Biochemist: The target comes from the polC-type DNA polymerase III of Bacillota: MDYVIFDLEWNQCPYGKEKENPKLPFEIIEIGAVKMDGERNVVGTFHRIVKPVVYQHLHHRTREVVGLTEEDLQNGIPFAQAVQEFFAFSGGACMFGTWGPGDLTELQRNMKFYNLLSLIRGPIHFYDVQKLFAIQYETMKSRRALEYAADFLHLPKDEHFHQALSDAKYTADIFARIDMDVVLAYDSIDVYQNPKSKKEEIHAVYNGYTKFISREFDTKEEAMHDREVCSTHCCICGKTARKRLRWFSAGGKNYYCVAWCPEHGYLKGKARMKHSDEGKLFVVKTIRISSEQEAGEIRQKKENLRKKRNQKRKEM

The starting design is a 66-residue minibinder: MARMTMREKLMLLIVKDFFGVESIEEYAEQQRKEYKEEFGGEADFLTDTEILDDEWEILRDYLYKR

Modelled complex:
């Protein structure tokens, strides 16, 4: 299995939100990548500057943070050429890696804009190296900037001036230091191309939790009445766990529940509503081992939210 | 800027300019504390990366503010 660790730079609409093309909030201007073999040895690098078409001038905030001038961009190549060369460089079966989520989504959004999305099928399993770093060196809760992680590991400074390639090189070096046991236990899933049918729904099992990614629904109410979305199976043994606190809304995208496995104790459920690129709803559900203390805290939070809603109704 | 992804670079500008913190990590800690206050232990399921991915849709609009 080869690995392709990559990083993107992008521009946004320089003329304000109302002039933004809603199909392309960010336009890619630089691609950098490092290819690694199955032993995580570097076997190639890739760098392209992309000539922008939609946002031809740099947004002022983009100009503050990228190392590219508008002259550099004018000398870039078309996006379609750059992405086709990127996939040729990547080869057939590879696992992508990035520092944090988002770059695979923006890559795919740009590809869709140029009618090239068929070059990659989603949902995409990938390695979020930022997450792997946190798991190995700190806790699952922490998030470190790439600079912090590079300094933590005492990585030599890269004097290279191509920011996307430099960041991909740092990310690859960090990835090579993550124990393969951790890498193999914790992938990530990009859902820009989300499941469209029951056959395509995703069930993933990790150490201490499970994840379910649903098909599309028309409304939150429809989603929260779907049997698979609402089910609570023990993340250790897979047996049906009885609800101790039925699913409730936290006033936004998130629904929570508490369930009980006779063999493994309390489970905490979270169902997060997401919008597909086409505006439909789908659910990402996580079930995790919990405790009696956490179950009590969730019950109290539900009661606090109920009180907030009742107060709002009285004030209307 | 070398050693920061594009999202990290933009987030840093936003959180410093509009949220009174000096780092993305400080911002994530604020959000995790708010998550714990509103949702109990839910933050224990998520990495800071997952929390900040949800926040990104809110934060990116700040790029269009003065």
């Amino acid at each position: 299995m080869d690995y392709v660790i990559f990083d993107l730079e992008w521009n946004q609409c320089p003329y304000g939100k109302e002039k933004e093309n809603p199909k392309l909030p960010f336009e890619i201007i630089e691609i950098g990548a490092v290819k690694m073999d199955g032993e995580r040895n570097v076997v190639g690098t890739f760098h392209r500057i992309v000539k922008p078409v939609v946002y031809q001038h740099l947004h002022h905030r983009t100009r503050e943070v990228v190392g590219l001038t508008e002259e550099d961009l004018q000398n870039g190549i078309p996006f379609a050429q750059a992405v086709q060369e990127f996939f040729a460089f990547s080869g057939g079966a590879c696992m992508f890696g990035t520092w944090g989520p988002g770059d695979l989504t923006e890559l795919q959004r740009n590809m869709k804009f140029y009618n090239l999305l068929s070059l990659i099928r989603g949902p995409i399993h990938f390695y979020d190296v930022q997450k792997l770093f946190a798991i190995q060196y700190e806790t699952m809760k922490s998030r470190r900037a790439l600079e912090y992680a590079a300094d933590f590991l005492h990585l030599p400074k890269d004097e290279h001036f191509h920011q996307a390639l430099s960041d991909a090189k740092y990310t690859a070096d960090i990835f090579a230091r993550i124990d393969m046991d951790v890498v193999l236990a914790y992938d990530s899933i990009d859902v820009y191309q989300n499941p469209k049918s029951k056959k395509e729904e995703i069930h993933a099992v990790y150490n201490g939790y499970t994840k379910f990614i649903s098909r599309e629904f028309d409304t939150k109410e429809e989603a929260m009445h779907d049997r698979e979305v609402c089910s609570t199976h023990c993340c250790i043994c897979g047996k049906t766990a009885r609800k101790r606190l039925r699913w409730f809304s936290a006033g936004g995208k998130n629904y929570y529940c508490v369930a009980w496995c006779p063999e493994h104790g309390y489970l905490k459920g979270k169902a997060r509503m997401k919008h597909s690129d086409e505006g439909k709803l789908f659910v990402v559900k996580t079930i995790r081992i919990s405790s009696e203390q956490e179950a009590g805290e969730i019950r109290q939070k539900k009661e606090n939210l109920r009180k907030k809603r009742n107060q709002k109704r009285k004030e209307m | 800027m070398a050693r920061m992804t594009m999202r990290e670079k933009l987030m840093l500008l936003i959180v410093k300019d509009f949220f009174g913190v000096e780092s993305i990590e400080e911002y994530a800690e604020q959000q995790r504390k708010e998550y714990k206050e509103e949702f109990g232990g839910e933050a224990d399921f998520l990495t800071d990366t997952e929390i900040l991915d949800d926040e990104w849709e809110i934060l990116r609009d700040y790029l269009y503010k003065r």

How does it sit?

Structural biologist: Every structure and binding effect here is computed, not measured. The binder's first helix puts Met6 against target Trp10, Val65 and Val66, and pairs Lys9 with target Glu9. Just before that helix, binder Arg3 reaches target Asp151. The third helix lays Trp56 on target Phe26, while the second helix and the following loop approach target Lys308 and Lys268.

Biochemist: Taking that as the template, what do the mutations R3T and R60M do?

Structural biologist: Predicted binding is reduced. Binder Arg3 forms a salt bridge with target Asp151, and Arg60, in the binder's third helix, forms one with target Glu20. Neutral replacements cannot keep these, but the variant has no reliable placement, and neither mutation can be blamed alone.

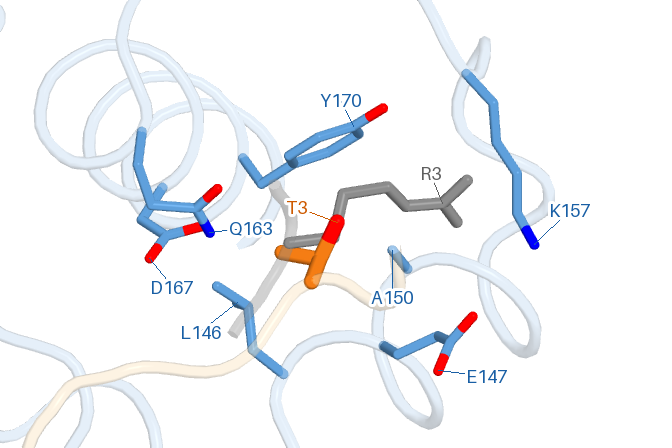
R3T near target Glu147, Asp167 and Tyr170, with the old side chain gray, the new one orange and target residues blue. Only one of the repeated predictions is pictured each time, with dashes for its possible hydrogen bonds; some don't hold up in repeat predictions, and the text doesn't count them.

Biochemist: What about M6R?

Structural biologist: It comes out far behind in the prediction. Binder Met6 nestles among target Glu9, Trp10, Thr62, Val65 and Val66. No dependable binding mode emerges with arginine, probably because this largely nonpolar pocket accommodates charge poorly.

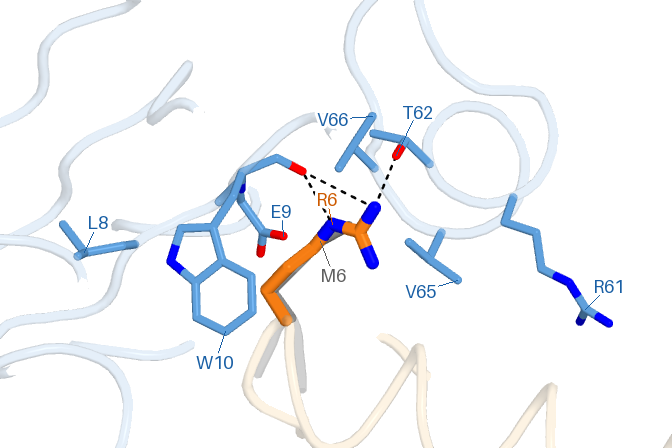
M6R among target Trp10, Thr62, Val65 and Val66.

Biochemist: And R32I, in the second helix?

Structural biologist: It is predicted to be deleterious. Binder Arg32 only grazes target Lys141, and the variant's position is uncertain, so the contacts don't explain the loss.

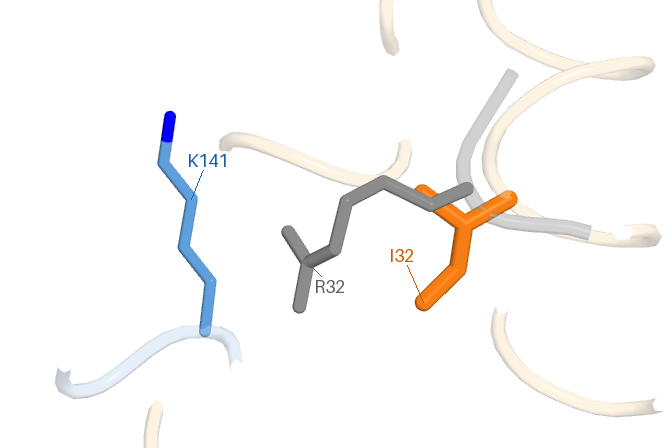
R32I near target Lys141, with the variant overlaid on the earlier pose.

Biochemist: How does R3D fare?

Structural biologist: Predicted binding is greatly reduced, with no convincing complex. Binder Arg3 lies against target Glu147 and Tyr170 and pairs with target Asp151. These acidic surroundings would likely repel an aspartate.

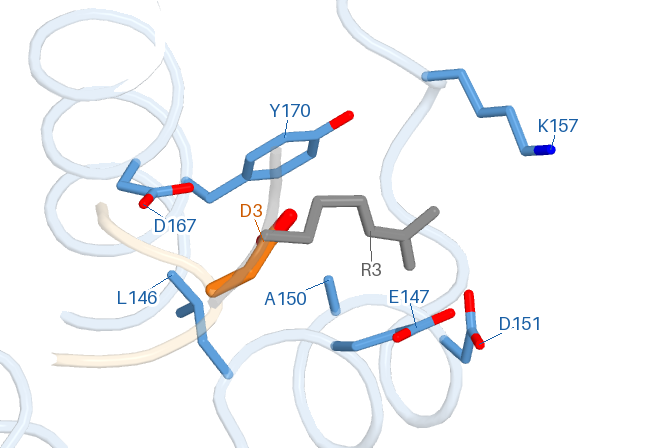
R3D overlaid on the earlier pose, near target Glu147, Asp151 and Asp167.

Biochemist: What happens with D17E and D54W?

Structural biologist: Predicted binding is essentially unchanged, so the template stays. In the binder's first helix, Glu17 preserves aspartate's salt bridge to target Arg61. In its third, Trp54 rests on target Arg272, which aspartate hardly reaches, but the added contact brings no net gain.

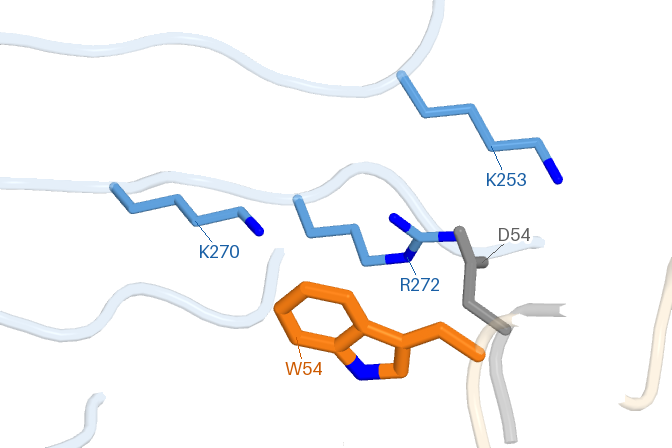
D54W beside target Lys253, Lys270 and Arg272.

Biochemist: And M6K with F45Q?

Structural biologist: The pair is predicted to be strongly deleterious, and cannot be placed reliably. Binder Phe45, in the loop, touches target Lys268 in the template, and replacing it may matter. Still, the parallel with M6R suggests that charge in the methionine's pocket is the problem.

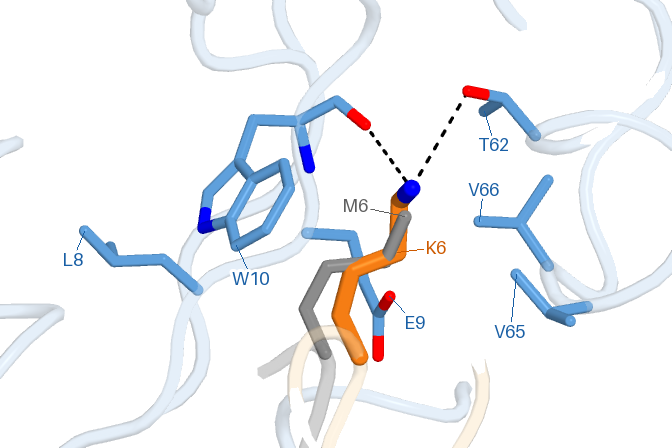
M6K among target Glu9, Trp10, Val65 and Val66.

Biochemist: What does K36N do?

Structural biologist: It comes out ahead in the prediction and becomes the template. Lys36, in the binder's second helix, has no stable partner, whereas the backbone of Asn36 hydrogen-bonds to target Lys308. Binder Phe39 also meets target Gly251, though binder Glu38 loses its salt bridge to target Lys308. Removing a positive charge may ease the approach to this lysine-rich surface.

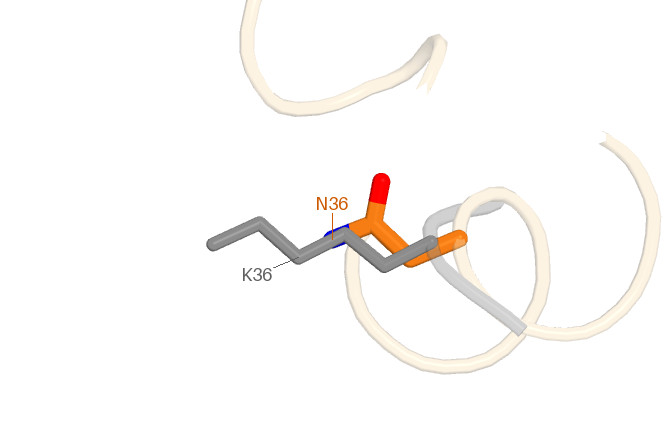
K36N with the old binder overlaid on the new pose and no target residue close enough to draw.

Biochemist: How about K9R and E50D?

Structural biologist: Predicted binding is reduced. Binder Arg9 keeps lysine's salt bridge to target Glu9 and adds target Asp167. In the third helix, binder Asp50 keeps glutamate's bridge to target Lys270 and adds one to target Arg272. The contacts look richer, so they don't account for the result.

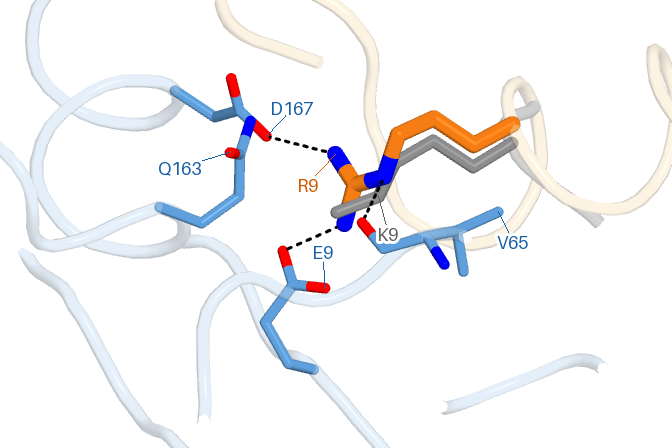
K9R near target Glu9, Val65, Gln163 and Asp167.

Biochemist: And F45G?

Structural biologist: It is predicted to be neutral and isn't kept. In this template, binder Phe45 lies against target Tyr256, Ile298 and Lys301. Glycine gives that up but retains the backbone hydrogen bond to target Lys270, and neighboring loop residues gain contacts. The ring seems dispensable.

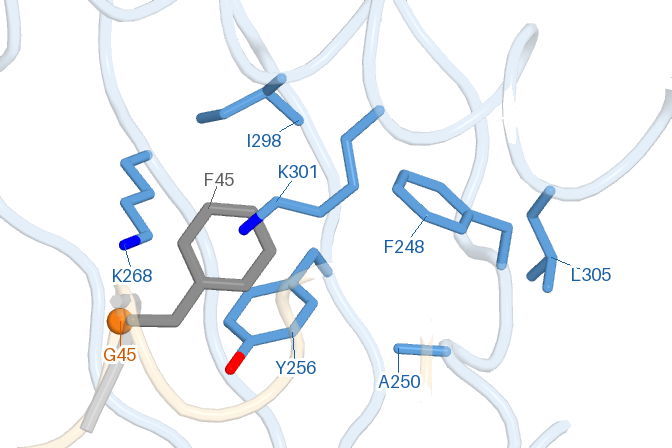
F45G near target Tyr256, Ile298 and Lys301.

Biochemist: What about F45L with Y64T?

Structural biologist: That variant falls behind in the prediction. Binder Leu45 retains phenylalanine's partners. In the third helix, however, binder Tyr64 covers target Cys13, Gly16 and Lys17 and hydrogen-bonds to target Glu20, while threonine reaches only the lysine. Losing tyrosine is the likelier cause.

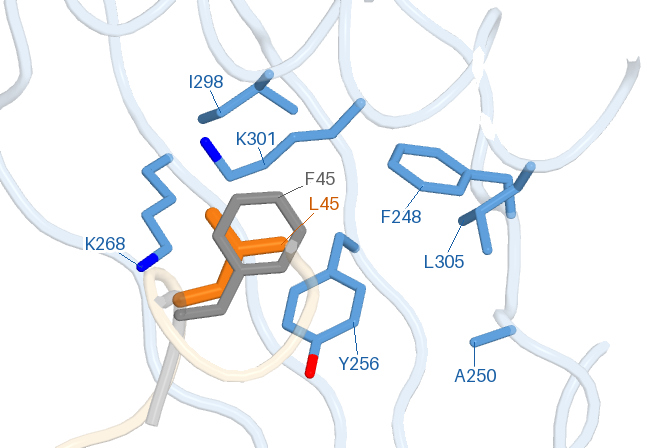
F45L near target Tyr256, Lys268, Ile298 and Lys301.

Biochemist: And D48H, in the third helix?

Structural biologist: Predicted binding is about the same, and the template stands. Both residues make a backbone-to-backbone hydrogen bond with target Lys141, which presumably depends little on the side chain.

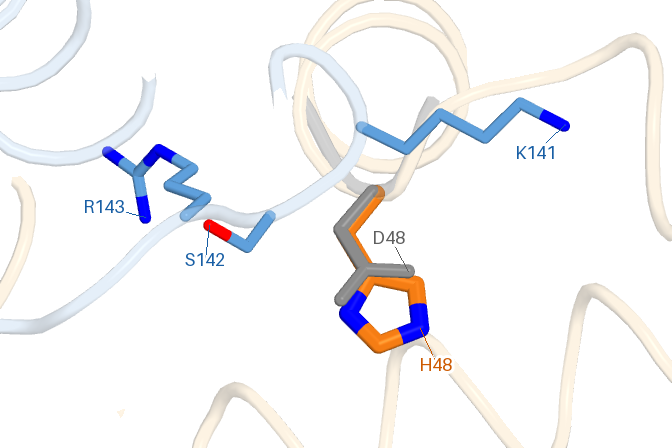
D48H beside target Lys141, Ser142 and Arg143.

Biochemist: What do F39V and G40D do?

Structural biologist: They come out level in the prediction and aren't carried forward. Where the second helix ends, binder Val39 touches target Ala250 instead of Gly251. Both new residues hydrogen-bond through their backbones to target Lys301, while binder Arg60 loses its bridge to target Glu20. The changes may offset each other.

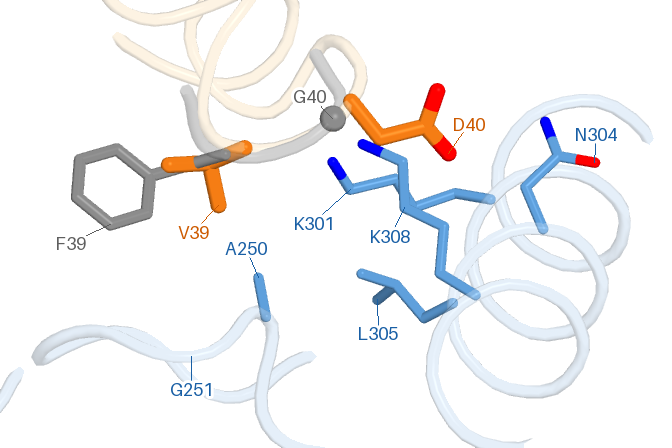
F39V and G40D near target Ala250, Gly251 and Lys301.

Biochemist: How does T49G fare?

Structural biologist: Predicted binding is improved, and it joins K36N in the template. Threonine and glycine at this third-helix position both merely brush target Arg143, so direct contacts explain little. Binder Asp48 replaces binder Leu52 against that arginine, and binder Glu25 hydrogen-bonds to the backbone of target Ala145. Perhaps removing the side chain lets the helices settle differently.

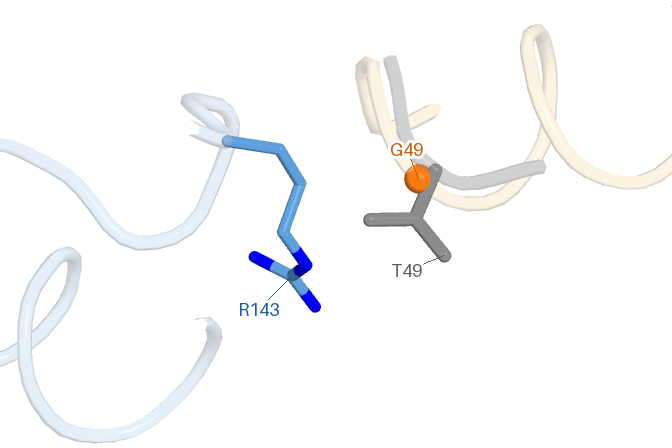
T49G beside target Arg143.

Biochemist: And Y64R?

Structural biologist: It is predicted to be deleterious. Binder Arg64 forms a salt bridge with target Glu20, but gives up tyrosine's contacts with target Cys13 and Gly16 and brings positive charge beside target Lys17. That lysine also loses its bridge to binder Asp61. An uncharged aromatic ring seems to fit better.

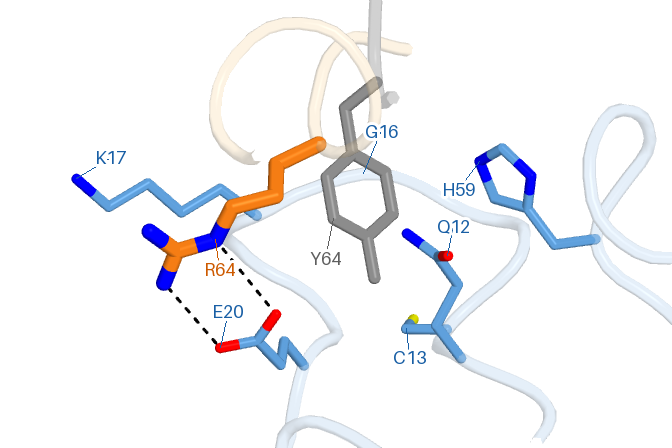
Y64R near target Cys13, Gly16, Lys17 and Glu20.

Biochemist: What about E42D with F45E?

Structural biologist: The pair is predicted to be beneficial, and both enter the template. In the loop, binder Asp42 keeps glutamate's contacts with target Ala250 and Tyr256. Binder Glu45 loses the ring's contact with target Ile298 but forms salt bridges to target Lys268 and Lys301, despite nearby target Glu294. Charge pairing plausibly helps, though neither mutation is tested alone.

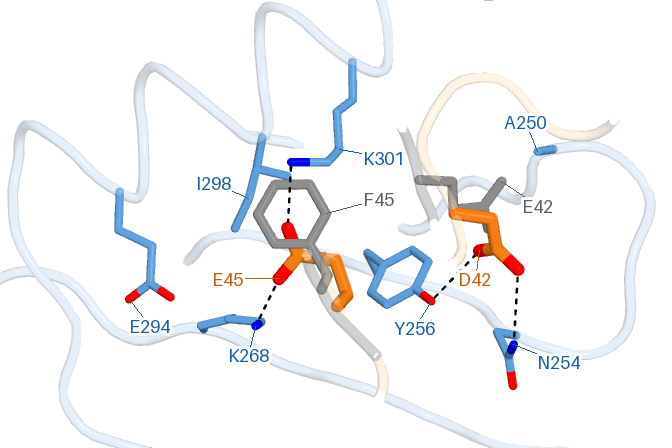
F45E and E42D near target Ala250, Tyr256, Lys268 and Lys301.

Biochemist: And T5S with N36E?

Structural biologist: Predicted binding is effectively unchanged, so neither is kept. Near the binder's N-terminus, Ser5 loses most of threonine's contact with target Trp99. Binder Glu36 only skims target Lys308, and Asn36 has no lasting partner in this template. That fits the idea that removing lysine matters more than having asparagine.

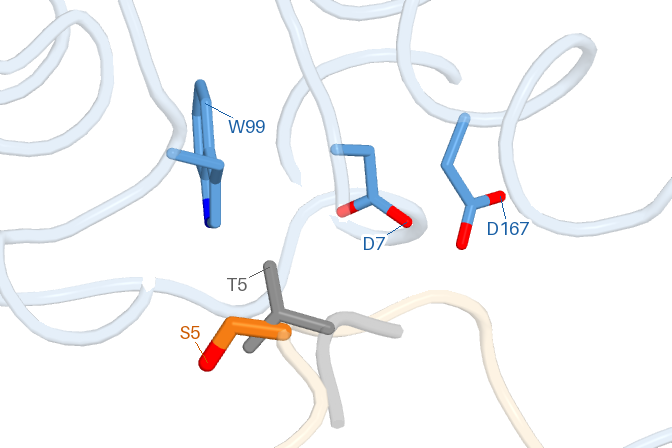
T5S near target Asp7, Trp99 and Asp167.

Biochemist: What does L63Q do?

Structural biologist: It comes out behind in the prediction. Leu63, in the binder's third helix, sits against target Gln12, Phe26 and Arg61. Glutamine hydrogen-bonds to target Gln12 but loses the other two, suggesting that a polar bond cannot replace this nonpolar packing.

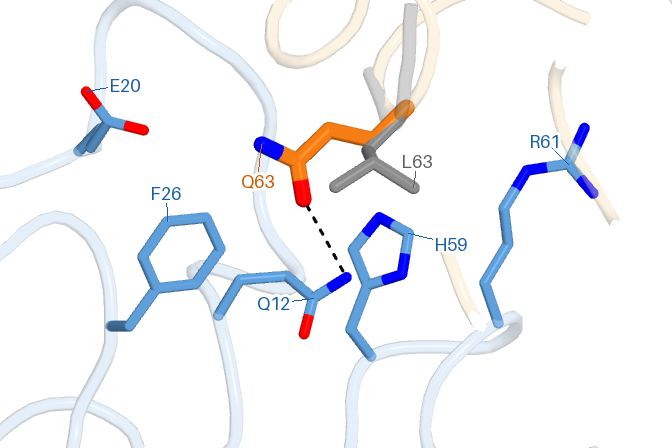
L63Q among target Gln12, Phe26, His59 and Arg61.

Biochemist: Which design is best overall?

Structural biologist: The one carrying K36N, E42D, F45E and T49G, which comes out far ahead of the start in the prediction and has a confidently modelled interface: MARMTMREKLMLLIVKDFFGVESIEEYAEQQRKEYNEEFGGDADELTDGEILDDEWEILRDYLYKR

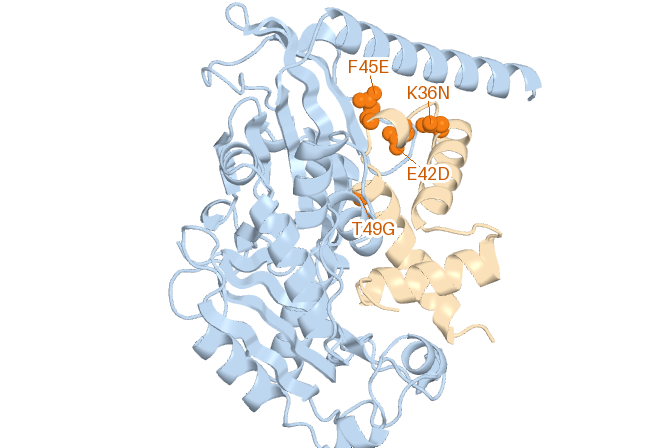
The final complex, with the target pale blue, the binder pale orange and side chains that differ from the start as orange spheres.

Biochemist: So what does this target want from a binder?

Structural biologist: The predictions favor keeping the anchors at both ends of the binder: positive Arg3 against an acidic patch, nonpolar Met6 in its pocket, hydrophobic Leu63 and aromatic Tyr64. Binder Lys9, Glu50 and Arg60 may be worth keeping too, though that evidence comes from paired mutations.

The predicted gains lie in the binder's middle: no positive charge at 36, glycine at 49, and acidic residues at 42 and 45, the latter facing target lysines. Binder position 48 appears to work mainly through its backbone. Above all, the predictions disfavor positive charge at binder position 6 and negative charge at 3, and they warn against trading established packing for an extra salt bridge or hydrogen bond.